Side-chain swaps in a minibinder against ribosomal protein L7Ae

The starting design is a helical minibinder of 84 residues, modelled against ribosomal protein L7Ae/L30e/S12e/gadd45 from Eubacteriales. Its first helix lies across the target, supported by the second and third.

Target sequence: MLDSLQMANNKVVGVKQTNKALAEDKVKTLYLAEDAEMYLVEKLKNTASNKGVEIVFVDSMKKLGKACGIDVSAAAVAILK

Starting binder: SAEAEIDDKILTAIFTVQYLIEKEGPNSEELKEKAKKLFKKVAKAIGASSTTTITIIVEAAKEYGGLTEEQLKILKELAEEALQ

Computed backbone of the complex, before any changes:
């Protein structure tokens, strides 16, 4: 599952880009870090659930960032349709 | 990038404040404590004056567009309390 994320060319990384993509109904799969701010996670999870988007939880922001091949932590990543 | 990380901190604070207003109410102690911590993190990341930081937060909240006018007023008041 995280292997797919690293290989994906059609992803956006970060809260701002993920939220925008969700609002535009462009998201196939939402990846959320479990150690991100609780209410941020709840907000994005609820938005994704209401739109029928698949949600995958990742243990930490460090792990999610590393899975995307970046040097920084990421709270949210979206794979686009 | 450092700019993207700052944007994420700002939106995290905005989303957290909106959620807590809706779930706990505008006078909740948890809202006040979380807003203070998150806005201070934003201020540290930006490295600007309190007035400039509050302006950036409020303008980002307006651009987001998901807050009611009352929620935006409460968010501004919380940012002022946290940073001034």
């Amino acid at each position: 599952m995280l292997d797919s994320l690293q290989m994906a060319n059609n992803k956006v990384v970060g809260v701002k880009q993920t939220n925008k993509a969700l609002a535009e109904d462009k998201v196939k799969t939402l990846y959320l870090a479990e150690d991100a701010e609780m209410y941020l996670v709840e907000k994005l999870k609820n938005t994704a659930s209401n739109k029928g988007v698949e949600i995958v939880f990742v243990d930490s922001m460090k792990k999610l960032g590393k899975a995307c091949g970046i040097d920084v932590s990421a709270a949210a990543v979206a794979i686009l349709k | 990038s450092a700019e993207a990380e700052i944007d994420d901190k700002i939106l995290t604070a905005i989303f957290t404040v909106q959620y807590l207003i809706e779930k706990e109410g505008p006078n909740s102690e948890e809202l006040k404590e979380k807003a203070k911590k998150l806005f201070k993190k934003v201020a540290k990341a930006i490295g600007a004056s309190s007035t400039t930081t509050i302006t950036i937060i409020v303008e980002a909240a307006k651009e987001y567009g998901g807050l009611t006018e009352e929620q935006l007023k409460i968010l501004k008041e919380l940012a002022e309390e946290a940073l001034q």

On helix 1, binder Asp8 hydrogen bonds to the target backbone, and binder Phe15 lies between two target helices. Binder Thr16, Tyr19, Leu20, Glu30 and Lys34 surround target Tyr39. All structures and outcomes here come from a model, and are plausible predictions that no measurement has confirmed. Each mutant alters the running best, initially this binder.

What follows from swapping glutamate 30 to valine and tyrosine 64 to arginine? The originals, on helices 2 and 3, hydrogen bond to target Tyr39 and Lys43 respectively.

Result: The calculation disfavors the pair and cannot place it reliably. Losing either hydrogen bond could be responsible.

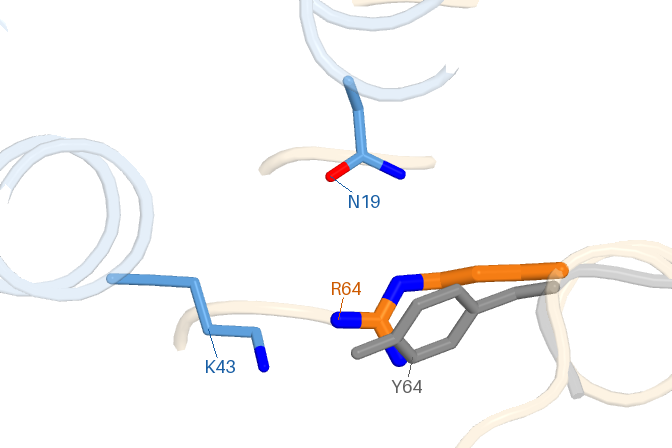
Tyrosine 64 to arginine, overlaid on the earlier pose near target Asn19 and Lys43, with the old side chain gray, the new one orange and target residues blue. Throughout, dashed lines are the polar contacts of just the one model drawn; a bond that most other predictions lack is treated as absent in the text.

How does the binder fare with aspartate 7 to glutamine and threonine 12 to tyrosine? On helix 1, the aspartate touches target Lys16, and the threonine meets target Glu37 and Leu40.

Result: This mutant is disfavored, and its pose is uncertain. A bulky ring may not fit the threonine's space, though the lost negative charge could also matter.

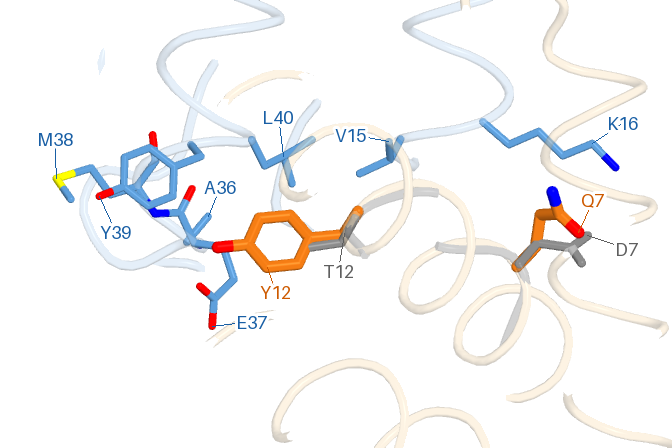
Threonine 12 to tyrosine and aspartate 7 to glutamine, overlaid on the earlier pose near target Lys16, Glu37 and Leu40.

Binder Lys34, on helix 2, forms a salt bridge with target Glu37 and rests against target Tyr39. What does lysine 34 to glutamate do?

Result: The swap is favored by the calculation and joins the running best. Glu34 still touches target Tyr39, but sits near the like charge of target Glu37. Binder Lys37 now bridges to that glutamate and binder Tyr19 reaches target Lys43, which may outweigh both the repulsion and some lost packing on target Val15 and Lys16.

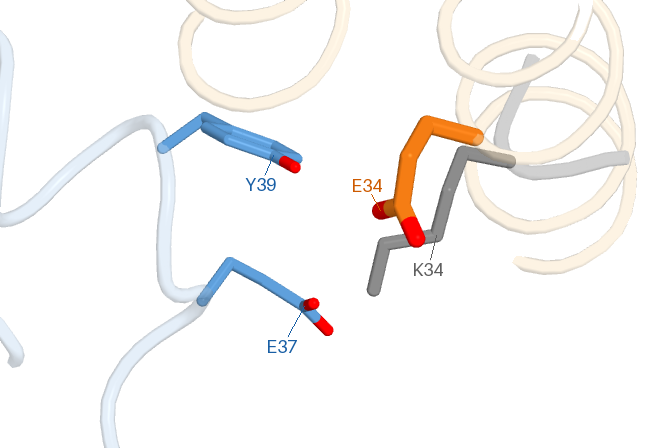
Lysine 34 to glutamate, beside target Glu37 and Tyr39.

What about leucine 11 to methionine with tyrosine 64 to glutamate? The leucine, on helix 1, contacts target Lys16, while the tyrosine now only grazes target Asn19 and Lys43.

Result: Strongly favored, this mutant becomes the running best. Met11 spans target Val15 and Lys16, and Glu64 brushes target Lys16 and Asn19. Flexible methionine may fit better, and an acid may suit the nearby lysine, but their effects cannot be separated.

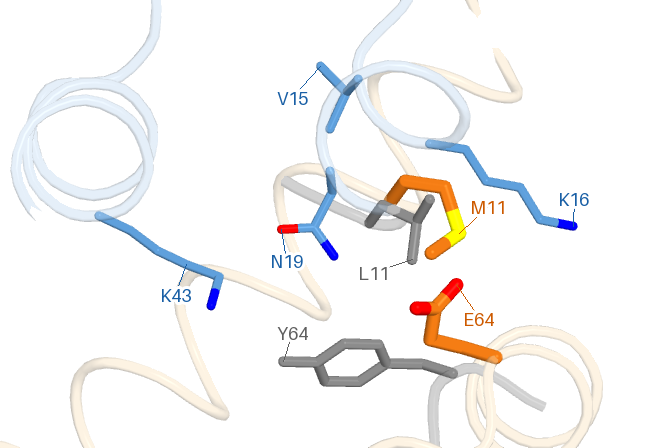
Leucine 11 to methionine and tyrosine 64 to glutamate, with target Val15, Lys16, Asn19 and Lys43.

On helix 1, binder Glu5 touches target Val72 and hydrogen bonds to the backbone of target Ser73, while binder Leu20 leans on target Tyr39. What comes of glutamate 5 to serine and leucine 20 to tyrosine?

Result: The calculation strongly disfavors them and finds no dependable pose. Serine may be too short for the backbone bond, or tyrosine too bulky for its site.

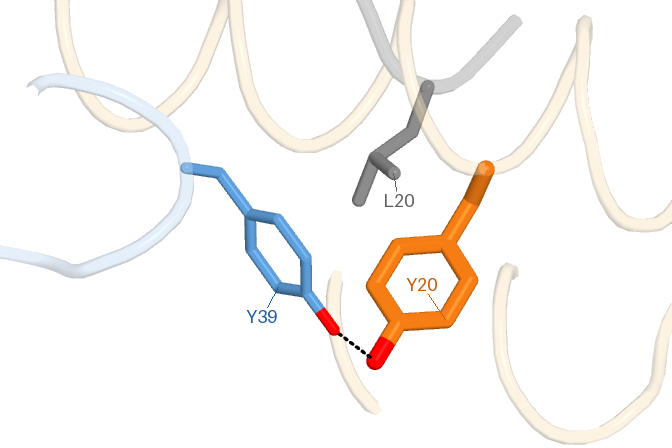
Leucine 20 to tyrosine, beside target Tyr39.

How do phenylalanine 15 to tyrosine and tyrosine 19 to arginine perform? The phenylalanine sits among target Val15, Asn19, Leu40 and Lys43. Binder Tyr19 contacts target Tyr39, Glu42 and Lys43, and hydrogen bonds to target Glu42 and Asn46.

Result: They are strongly disfavored, leaving the placement unclear. Burying a hydroxyl at position 15 or removing the ring at 19 could each be costly.

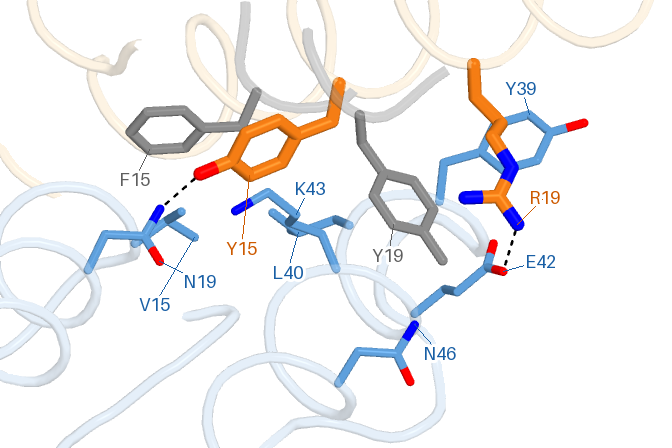
Phenylalanine 15 to tyrosine and tyrosine 19 to arginine, near target Tyr39, Leu40, Glu42 and Lys43.

Binder Thr12 touches target Glu37 and Leu40, and binder Leu38 meets the same glutamate from helix 2. What is the effect of threonine 12 to isoleucine and leucine 38 to asparagine?

Result: The pair is strongly disfavored by the calculation. Ile12 keeps only target Glu37, Asn38 makes no lasting contact, and binder Tyr19 loses its hydrogen bond to target Glu42. Thinner packing probably outweighs new contacts with target Lys16 and Asn19.

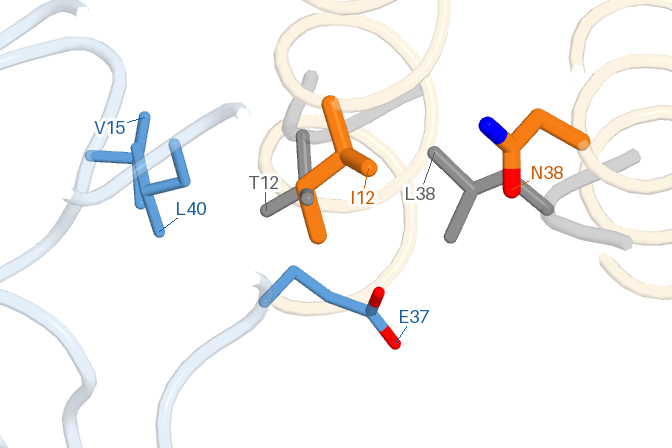
Threonine 12 to isoleucine and leucine 38 to asparagine, with target Val15, Glu37 and Leu40.

What happens with glutamate 30 to aspartate and glutamate 64 to leucine? The first glutamate packs against and hydrogen bonds to target Tyr39; the second skims target Lys16 and Asn19.

Result: The calculation strongly disfavors this mutant. Asp30 hardly reaches target Tyr39, and Leu64 only grazes target Asn19. The shorter acid seems unable to keep the hydrogen bond, though removing the charge at 64 may contribute.

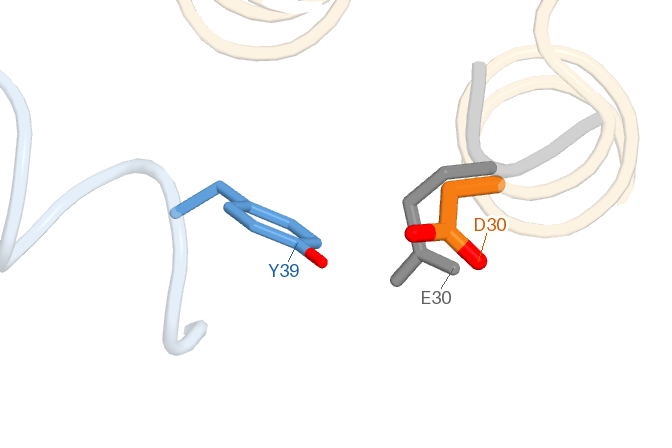
Glutamate 30 to aspartate, beside target Tyr39.

Binder Leu20 rests on target Tyr39. How does leucine 20 to phenylalanine fare alone?

Result: It is strongly disfavored, with no trustworthy pose. Together with the earlier tyrosine, this suggests that a rigid aromatic ring fits here less well than leucine.

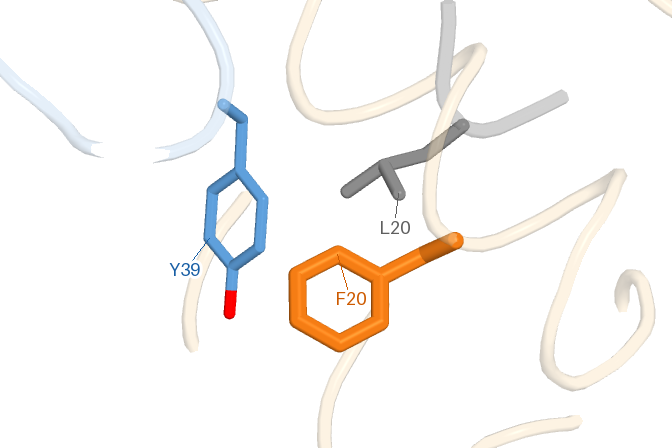
Leucine 20 to phenylalanine, beside target Tyr39.

What do serine 1 to threonine and aspartate 8 to glutamate bring? The terminal serine brushes target Asp71 and Val72, while the aspartate touches target Val15 and hydrogen bonds to its backbone.

Result: The mutant is strongly disfavored and cannot be positioned with confidence. A longer acid may misalign the backbone bond, although that swap is not isolated.

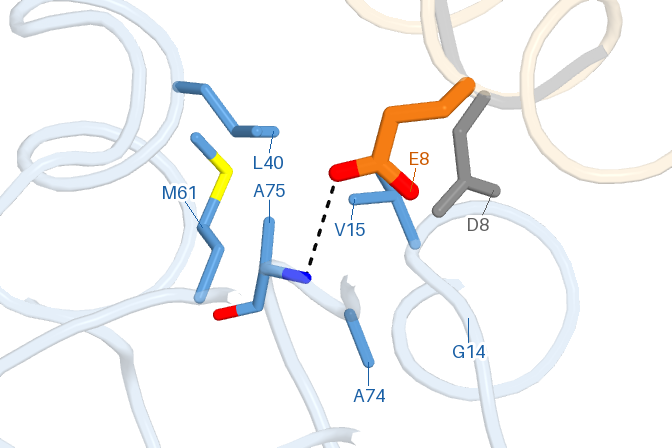
Aspartate 8 to glutamate, near target Gly14, Val15 and Ala74.

Binder Leu38 lies against target Glu37, and binder Glu64 skims target Lys16 and Asn19. Where do leucine 38 to glutamate and glutamate 64 to aspartate lead?

Result: Together they are strongly disfavored. Asp64 gains a hydrogen bond to target Asn19, but Glu38 brings a negative charge close to target Glu37, and binder Tyr19 loses its bond to target Glu42 and its contact with target Lys43. Repulsion in place of packing is a likely cause.

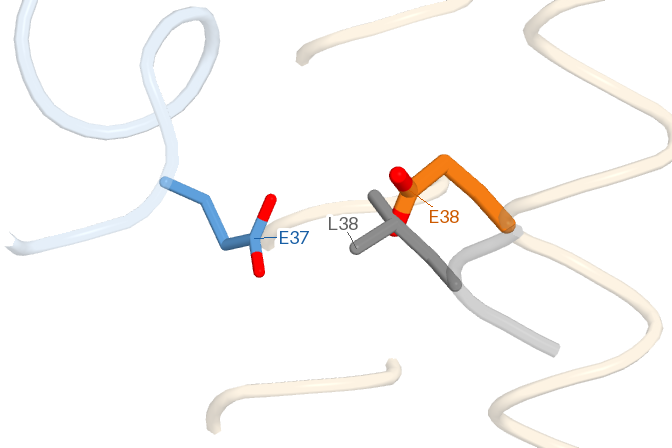
Leucine 38 to glutamate, beside target Glu37.

Suppose aspartate 8 to glutamate comes with glutamate 30 to serine. The originals hydrogen bond to the backbone of target Val15 and to target Tyr39 respectively. What then?

Result: The calculation strongly disfavors this pairing and gives no reliable pose. Both hydrogen bonds plausibly depend on side-chain length.

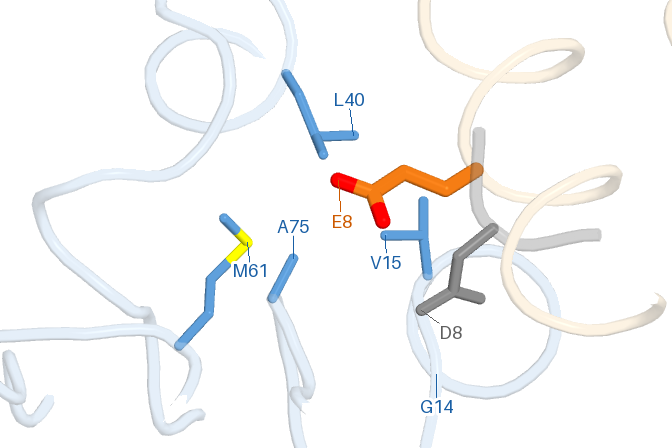
Aspartate 8 to glutamate, near target Gly14, Val15 and Ala75.

How do phenylalanine 15 to leucine and leucine 38 to methionine fare? The phenylalanine contacts target Val15, Asn19, Leu40 and Lys43, and binder Leu38 meets target Glu37.

Result: The calculation favors this mutant, which becomes the running best. Leu15 gives up only target Val15, and Met38 keeps target Glu37. Binder Tyr19 loses its bond to target Asn46, but target Lys16 gains a salt bridge with binder Asp7 and a backbone hydrogen bond with binder Asp8. The pair may let helix 1 settle more snugly.

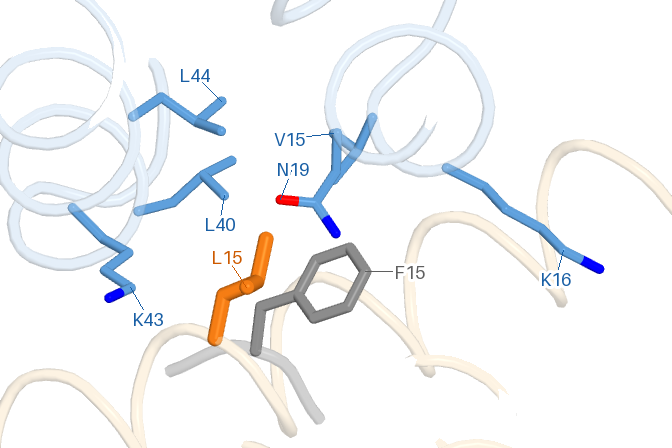
Phenylalanine 15 to leucine, among target Val15, Asn19, Leu40 and Lys43.

Binder Asp8 now touches target Gly14 and Val15 and bonds to the backbone of target Val15 and Lys16, while binder Glu30 bonds to target Tyr39. What about aspartate 8 to tryptophan with glutamate 30 to valine?

Result: The pair is strongly disfavored. Trp8 touches target Val15 and Val30 touches target Tyr39, but the hydrogen bonds vanish, as does the salt bridge from binder Asp7. Nonpolar contact apparently cannot replace them.

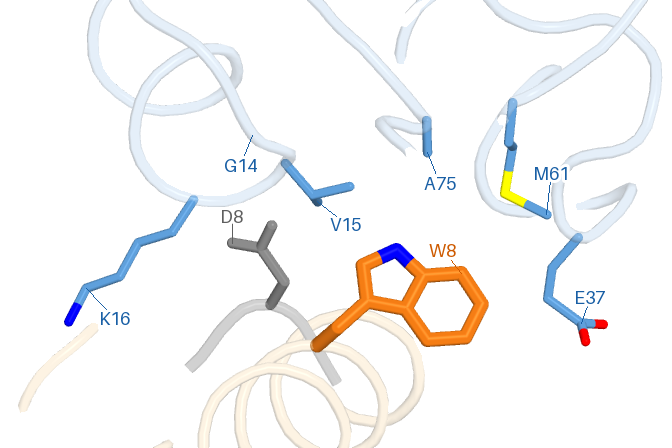
Aspartate 8 to tryptophan, near target Gly14, Val15 and Lys16.

What follows from methionine 11 to leucine and leucine 15 to phenylalanine, which restore two starting residues? Binder Met11 covers target Val15 and Lys16, and binder Leu15 meets target Asn19, Leu40 and Lys43.

Result: The calculation strongly disfavors the reversal. Both positions keep their partners, so their own contacts do not explain it. Binder Tyr19 and Glu30 lose packing against target Lys43 and Tyr39 respectively, perhaps through a small shift of the binder.

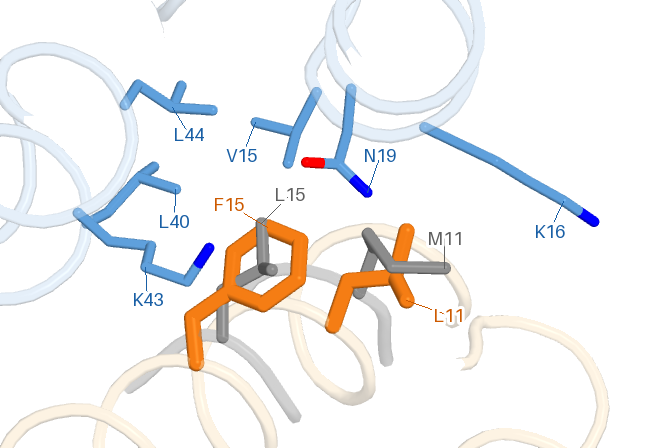
Leucine 15 to phenylalanine and methionine 11 to leucine, with target Val15, Lys16, Asn19, Leu40 and Lys43.

Binder Met11 spans target Val15 and Lys16, and binder Leu20 leans on target Tyr39. What do methionine 11 to tyrosine and leucine 20 to phenylalanine do?

Result: They are strongly disfavored by the calculation. Both rings keep the old partners, but target Lys16 loses its bonds to binder Asp7 and Asp8 and pairs with binder Glu63 instead. The added bulk may unseat helix 1.

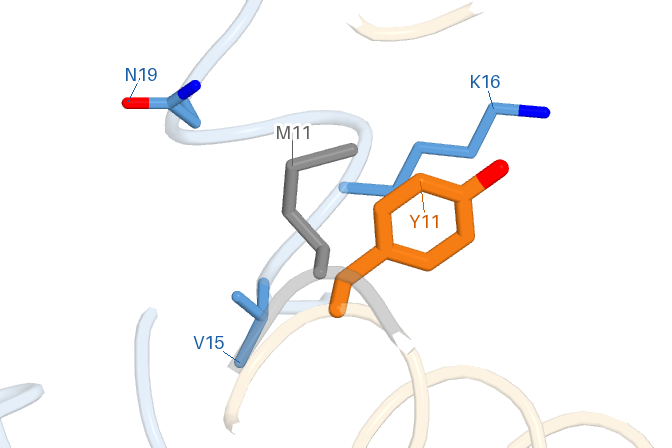
Methionine 11 to tyrosine, near target Val15, Lys16 and Asn19.

The overall best, strongly favored over the start and with a confidently predicted interface, carries leucine 11 to methionine, phenylalanine 15 to leucine, lysine 34 to glutamate, leucine 38 to methionine and tyrosine 64 to glutamate.

Final binder: SAEAEIDDKIMTAILTVQYLIEKEGPNSEELKEEAKKMFKKVAKAIGASSTTTITIIVEAAKEEGGLTEEQLKILKELAEEALQ

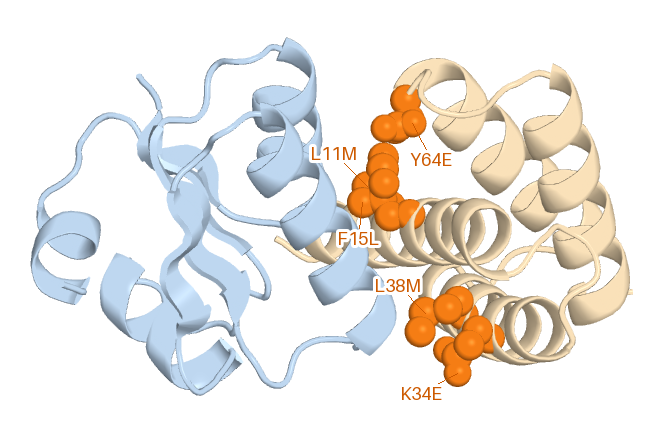
The final complex, with the target pale blue, the binder pale orange and side chains that differ from the start as orange spheres.

Against this target, the predictions favor an interface carried by helix 1. Binder Asp7 pairs with target Lys16, and the short acid Asp8 bonds to the backbone of target Val15 and Lys16. Binder Met11, Thr12, Leu15 and Leu20 supply nonaromatic packing, while Tyr19 spreads its ring over target Tyr39, Glu42 and Lys43. From the supporting helices, the predictions favor glutamates at 30 and 34 beside target Tyr39, a nonpolar residue at 38 against target Glu37, and glutamate at 64 near target Asn19.

They disfavor aromatic rings at binder positions 11, 12, 15 and 20, larger residues at 8, shorter ones at 30 and polar ones at 38. Only glutamate at 34 and phenylalanine at 20 are tested alone, so the other preferences are inferred from paired swaps and modelled contacts.